A nanobody against a Tylenchomorpha DM13 domain-containing protein

A tyrosine at the end of a strand is the landmark of this site on the DM13 domain-containing protein from Tylenchomorpha. Beyond it runs a loop of mixed polar and hydrophobic residues, and nearby lies an exposed strand edge.

Target sequence: MLQSGPIKVLDTKTIEVTEFTFLSDNLPAWFMVGKEIMPNAKGHIVPIFDKINKSFNCDSLREYHNETVTLRLPDPFDIKDVFWFAIFSIPRNIPLSHIYLPYNDMQLPPDLVNLQTPQCIWRRNIA

Starting nanobody (VHH): QVQLVESGGGLVQAGGSLRLSCAASGFTVGSNNMRWYRQAPGKEREWVAAITSIGGGTYYADSVKGRFTISRDNAKNTVYLQMNSLKPEDTAVYYCNVPRIDESGEIKPYWGQGTQVTVSA

A model of the two together, with the target as the first chain:
Amino acid sequence: MLQSGPIKVLDTKTIEVTEFTFLSDNLPAWFMVGKEIMPNAKGHIVPIFDKINKSFNCDSLREYHNETVTLRLPDPFDIKDVFWFAIFSIPRNIPLSHIYLPYNDMQLPPDLVNLQTPQCIWRRNIA
Amino acid sequence: QVQLVESGGGLVQAGGSLRLSCAASGFTVGSNNMRWYRQAPGKEREWVAAITSIGGGTYYADSVKGRFTISRDNAKNTVYLQMNSLKPEDTAVYYCNVPRIDESGEIKPYWGQGTQVTVSA
């Protein structure tokens, strides 16, 4: 199961996914953005941002049950630099869900958090 | 208020040409990423072409590359899809699309009502 409420852009670096429910049953997935016109595995993992501890989580998504999730685009990207936002399974090379992002005439609040946001790297584990 | 109005659809023989128009109001086409989609009966809506605001790029689905051309006229606030060498499989309702952020910060896609293109053998 994969559902959410509204997806909101809080500032040039921050996306909020409201009322997020994710039940993947062993399908690893990440939030991702990308510069290509369509979702694909060349995209960039978007880490989950813990506002309280000011920390980032690059791991594949756990189960979520109607939770609001805060995301920050990995440096050096702002929302204006990417065309799509998706939940994507890298090992399966498929988007589970996606939307297309607006560009340029957006009037967005500036990034007041001003933290360096990591570039998350996924590597296949060899058993 | 954002509005998109497609026009220019119709019935055409295979090998023929049509030009679709998407007249926009409530925003400037030159400052937005504009997209064309199509939907054949009983099928999912599929992406056809895009024109980006920054970088000036045009992009096409493999099935239409070389036959379709997306362009814009900023003075008329209109996006076009020139469709050449049309095939029966191009038969669909064609939609213009722009993603935007509303006043609450929510990302929303805006769609026109579509224009029917029918390509006969």

All structures and binding outcomes here were computed, not measured. Numbering is sequential along each chain and follows no antibody scheme. Every edit was to the binder, and each mutant was built on the running best and compared with it. Edits were dropped unless noted as kept.

1. R100N and I107V changed CDR3, where R100 formed a salt bridge with target D105, while I107 paired its backbone with target I7 and lay against V9 and I99. When binding was assessed, the mutant was predicted to bind far less strongly than the starting design. It had no reliable pose, so contacts could not explain the loss.

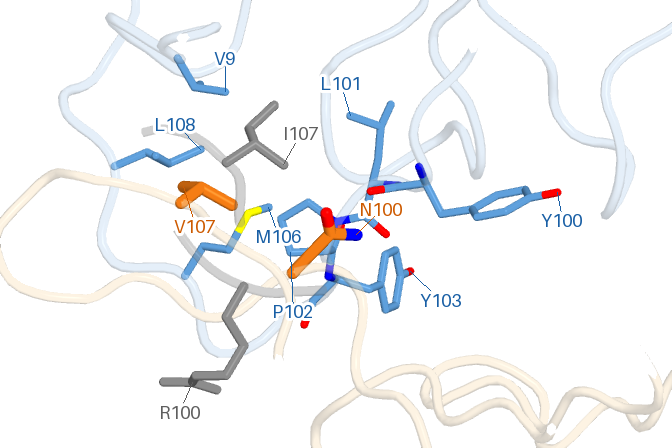
I107V and R100N overlaid on the earlier pose near target V9 and P102, with old side chains gray, new ones orange and target residues blue. These views use one predicted model apiece and draw its polar contacts as dashes; the text follows the consensus of the predictions, so the two can differ.

2. S53V in CDR2 came with G105V and E106I in CDR3. S53 had touched target Y103 and hydrogen-bonded to N104, G105 had paired backbones with target V9, and E106 had rested on target P6. This form was predicted to grip the target far less tightly. No dependable complex emerged. The beta-branched side chains may have crowded the interface, but none was tested alone.

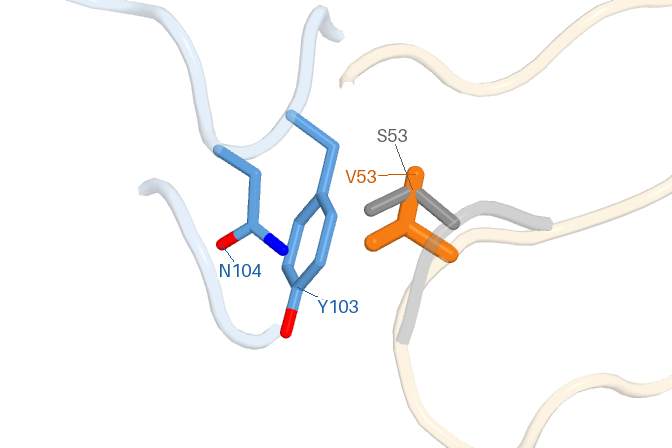
S53V overlaid on the earlier pose beside target Y103 and N104.

3. N33K and R100K replaced a CDR1 asparagine lying against target F83 and Y103, and the arginine paired with target D105. With these edits, predicted engagement was severely impaired. The binder could not be placed with confidence. A charge beside two aromatic rings may have been costly, though R100K could have contributed.

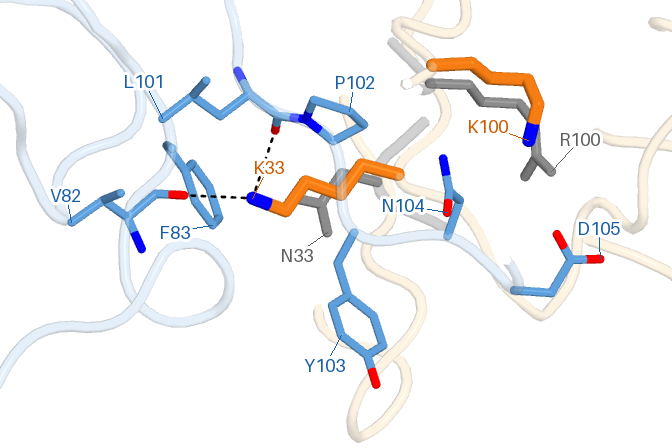
N33K and R100K with target F83, Y103 and D105.

4. T52N and I107Y altered the CDR2 contact with target F83 and the CDR3 contact with target V9 and I99. Assessed for binding, this mutant was computed to be weaker than the running best. N52 only grazed target F83. Y107 kept the backbone bond and touched target I7 and I99, but left V9. Binder N33, R35 and P99 also lost contacts, suggesting a poorer fit across the hydrophobic surface.

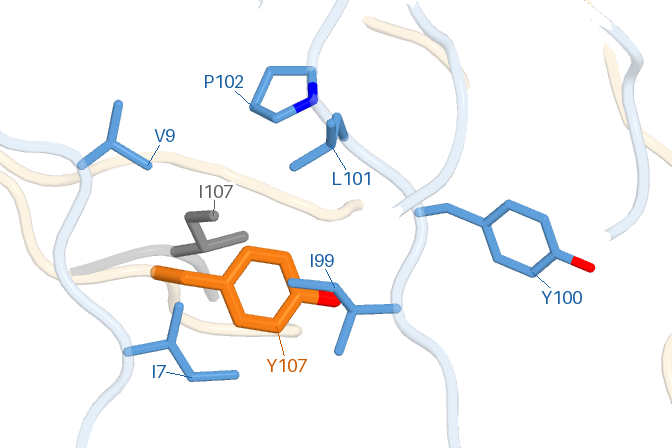
I107Y among target I7, V9 and I99.

5. R35Y and G105L replaced a CDR1 arginine resting on target I37 and Y100, and the glycine paired with target V9. This form was predicted to grip far more tightly, and both edits were kept. Y35 lay against target Y100, while L105 retained the backbone bond and reached target L10 and P109. Binder N33 traded its contact with target F83 for a backbone bond to Y103, and binder Y59 and E106 picked up target F83 and K8, respectively. A neutral ring plausibly suited target Y100 better than a charge did, although the gain belonged to the pair of edits.

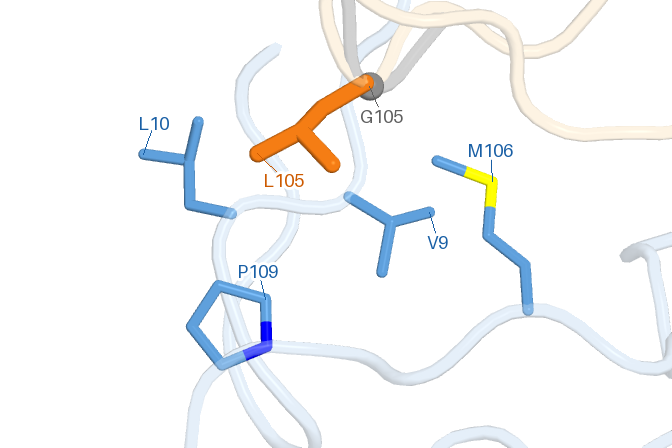
G105L with target V9, L10 and P109.

6. L105S and I107L changed the leucine on target L10 and P109 and the isoleucine on target V9, I99 and P102. Once the binder took these on, its modelled engagement was impaired. Both positions held their backbone bonds, but S105 lost the packing and L107 no longer met target V9. Y107 had also left V9, hinting that isoleucine's shape fitted this patch particularly well.

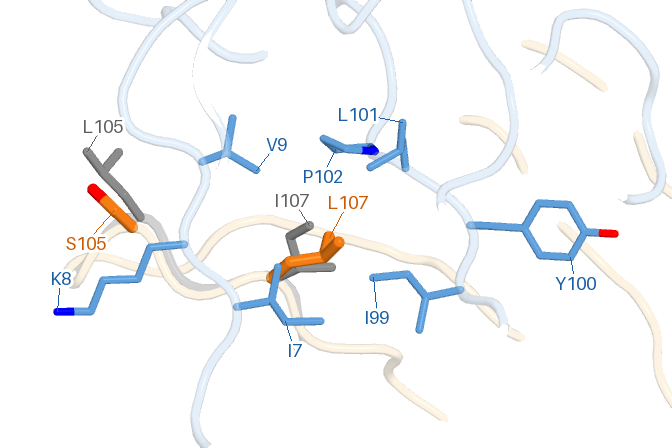
I107L and L105S near target I7, V9 and I99.

7. T28L and Y35K edited CDR1, where T28 had brushed target D105 and Y35 had leaned on target Y100. The mutant was predicted to bind far less strongly than the running best. L28 made no lasting contact. K35 still reached target Y100, but binder N33 lost its bond to target Y103 and binder Y59 left target F83. As with the original arginine, a positive charge probably sat poorly at position 35.

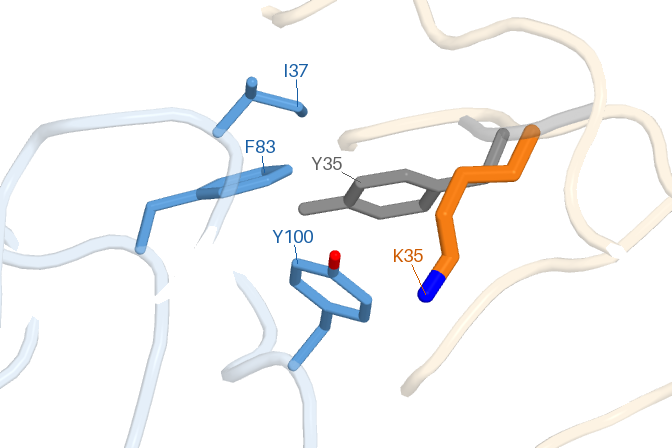
Y35K with target I37, F83 and Y100.

8. P99K and L105D replaced a CDR3 proline nestled against target Y100, L101 and P102, and the leucine on target L10 and P109. The computed grip of this form was far looser. Its pose was uncertain, but both edits put charges where nonpolar contacts had been, and shedding water there would likely be expensive.

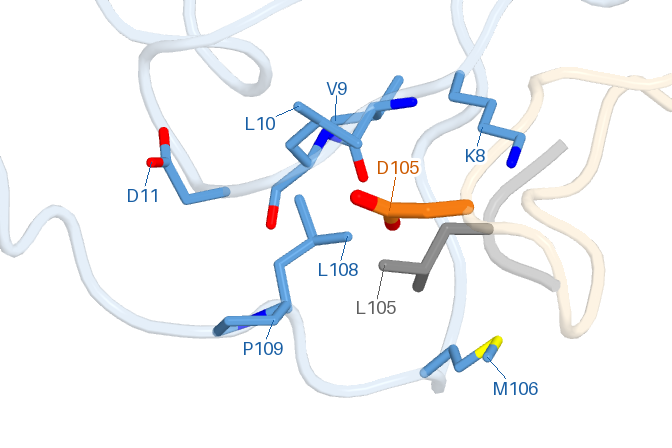
L105D overlaid on the earlier pose near target L10, D11 and P109.

9. I54G and L105G removed the side chains touching target Y103 from CDR2 and target L10 and P109 from CDR3. With these edits, predicted engagement was roughly preserved, and the running best stood. G54 had no stable contact, and G105 kept only its backbone bond to target V9. Unless the edits offset each other, neither side chain was essential, which pointed toward R35Y as the larger contributor in mutant 5.

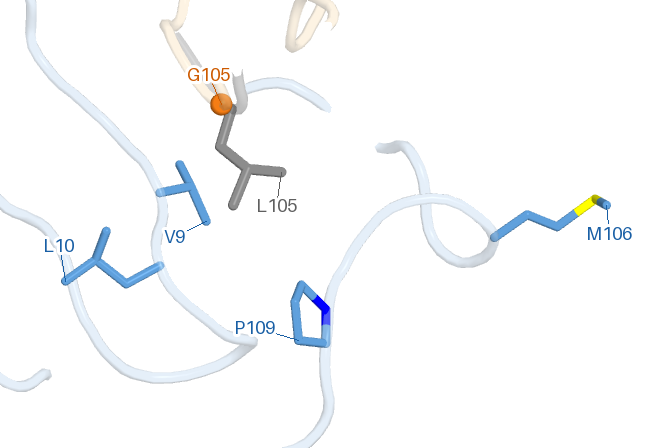
L105G with target V9, L10 and P109.

10. I54F, P99V and D102E changed the isoleucine on target Y103, the proline on target Y100 through P102, and a CDR3 aspartate skimming target M106. Binding was computed to be weaker than for the running best. F54 and E102 made much the same contacts as before, V99 lost target L101, and the bond from binder N33 to target Y103 disappeared. These changes did not single out a cause.

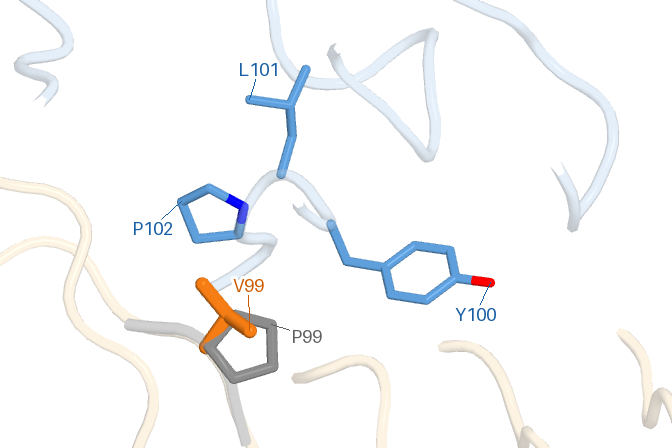
P99V against target Y100, L101 and P102.

11. Y59W and P99V replaced a CDR2 tyrosine spanning target I37 and F83, and again the proline on target Y100 through P102. This form was predicted to grip about as tightly, and was not kept. W59 retained only target I37, V99 again lost target L101, and binder I107 gained packing with target I7. Binder N33 lost its backbone bond too, so that bond seemed dispensable. With valine tolerated here, I54F or D102E became the likelier liability in mutant 10.

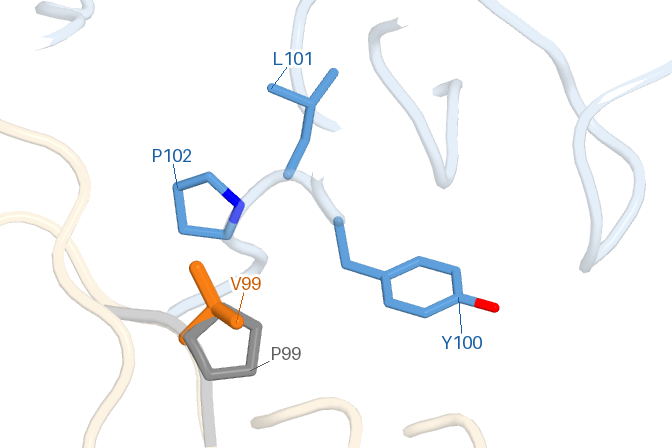
P99V beside target Y100, L101 and P102.

12. N32K and L105I altered a CDR1 contact with target N104 and the leucine on target L10 and P109. With both in place, expected engagement was greatly impaired. K32 formed a salt bridge with target D105 and bonded to the N104 backbone, while I105 touched target K8 and L10. Binder R100 and I101 gained contacts with target D105, but binder S31, N33 and Y59 each lost one of their own. The new polar pairings may have drawn the binder into a less favorable seat.

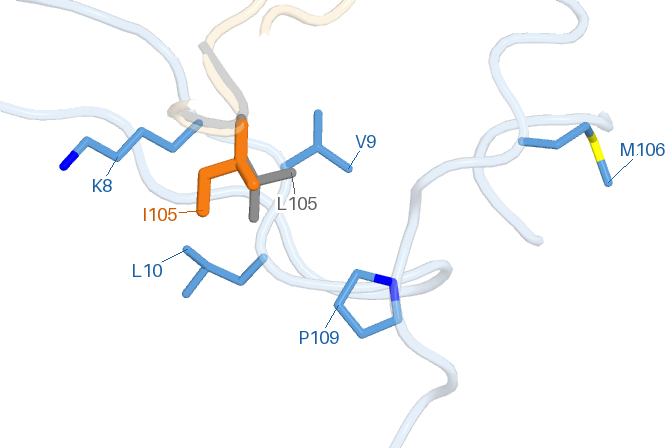
L105I with target K8, V9 and L10.

13. A50I and L105W enlarged a CDR2 alanine facing target I37 and the leucine on target L10 and P109. The mutant was predicted to bind less strongly than the running best. I50 still met target I37, and W105 shifted to target L108 and P109. Binder N33 and Y59 lost their links to target Y103 and F83, so added bulk at either site may have displaced the binder.

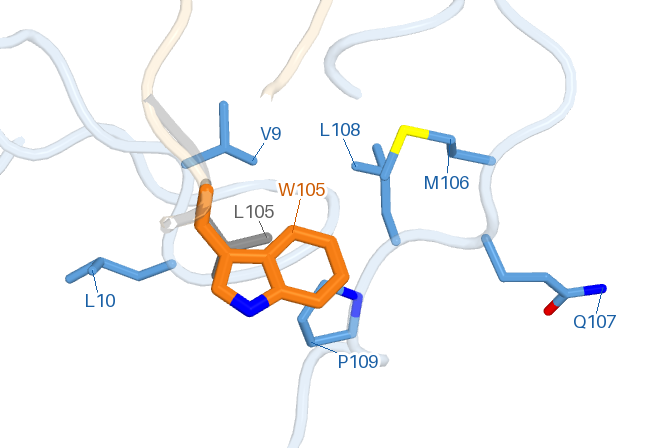
L105W near target L10, L108 and P109.

14. S53D, I54V and D102G changed both CDR2 residues on target Y103 and the aspartate grazing target M106. The modelled grip of this form was far weaker. D53 and V54 still touched target Y103, G102 made no persistent contact, and binder N33 lost its backbone bond. The contacts explained little of so large a drop. A carboxylate beside the ring or a floppier CDR3 might have been responsible.

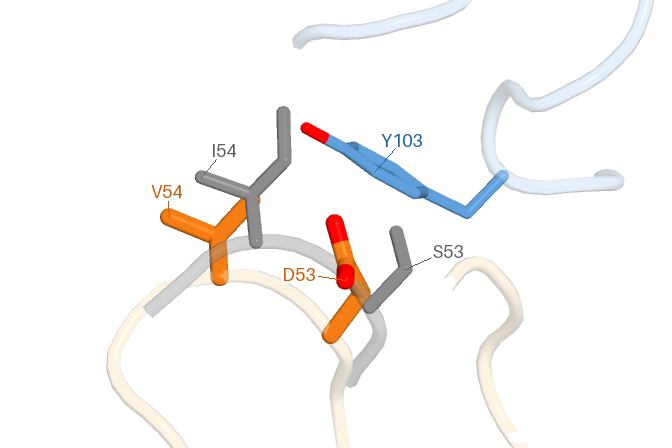
S53D and I54V beside target Y103.

15. I101Y and P109S edited CDR3, where I101 sat among target V9, P102, M106 and L108, and binder P109 had no regular partner. With these edits, predicted engagement was enhanced, and both were kept. Y101 touched the same target residues, S109 stayed free, and binder R100 lost its salt bridge to target D105. The ring may have filled the hydrophobic hollow more fully, though serine could also have relaxed the loop.

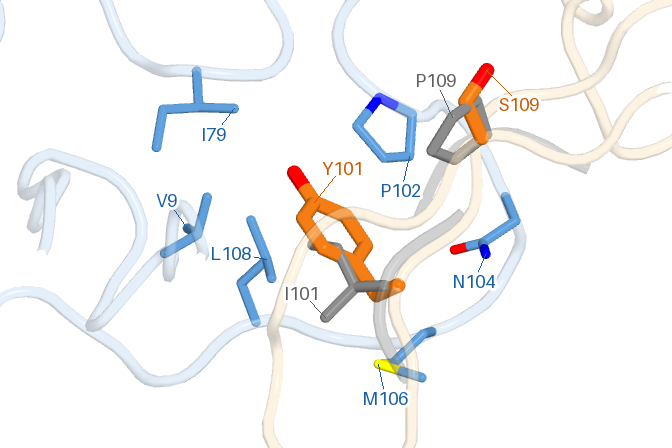
I101Y and P109S with target V9, P102, M106 and L108.

16. S53A, I54H and G57T changed the two CDR2 residues on target Y103 and a glycine with no consistent contact. This mutant was predicted to bind more strongly than the running best, and all three edits were kept. A53 and H54 still lay against target Y103, and T57 found no steady partner, so the contacts left the gain unexplained. Small, nonpolar alanine may have suited the ring, or histidine may have met it more favorably.

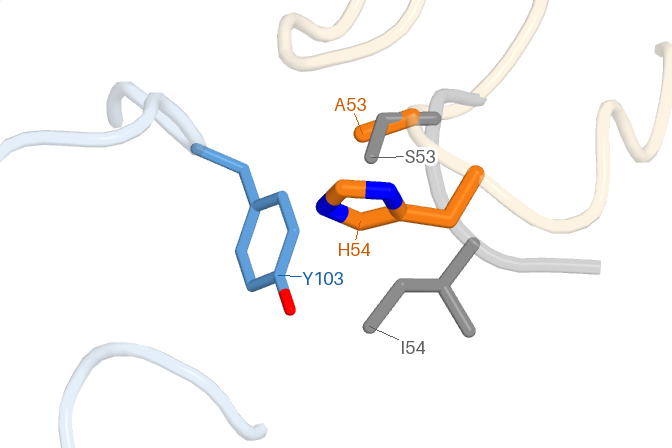
I54H and S53A beside target Y103.

Mutant 16 was the best overall, carrying R35Y, S53A, I54H, G57T, I101Y, G105L and P109S. It was predicted to bind far more strongly than the starting design, with a confidently modelled interface.

Final sequence: QVQLVESGGGLVQAGGSLRLSCAASGFTVGSNNMYWYRQAPGKEREWVAAITAHGGTTYYADSVKGRFTISRDNAKNTVYLQMNSLKPEDTAVYYCNVPRYDESLEIKSYWGQGTQVTVSA

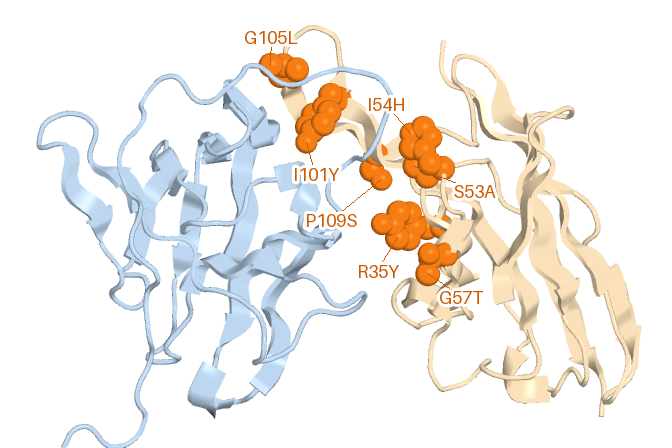
The whole final complex, with the target pale blue, the binder pale orange and side chains that differ from the start as orange spheres.

The predictions favor a binder whose CDR3 backbone pairs with target V9 and I7 through positions 105 and 107. Isoleucine is preferred at 107, whereas leucine at 105 appears optional. They also favor tyrosine at binder position 35 against target Y100, and at 101 against target V9, P102 and L108, although each arrived with another edit. Proline or valine serves at binder position 99. Beside target Y103, position 53 appears to want a small, neutral side chain, with histidine a good neighbor at 54. Binder W47, T52 and an aromatic residue at 59 cover target I37, M38 and F83.

The predictions disfavor combinations that put charges at binder positions 32, 33, 35, 53, 99 or 105, or extra bulk at 50 and 105. A salt bridge to target D105 seems a poor thing to chase, since predicted binding fell when one was added and rose when one was lost.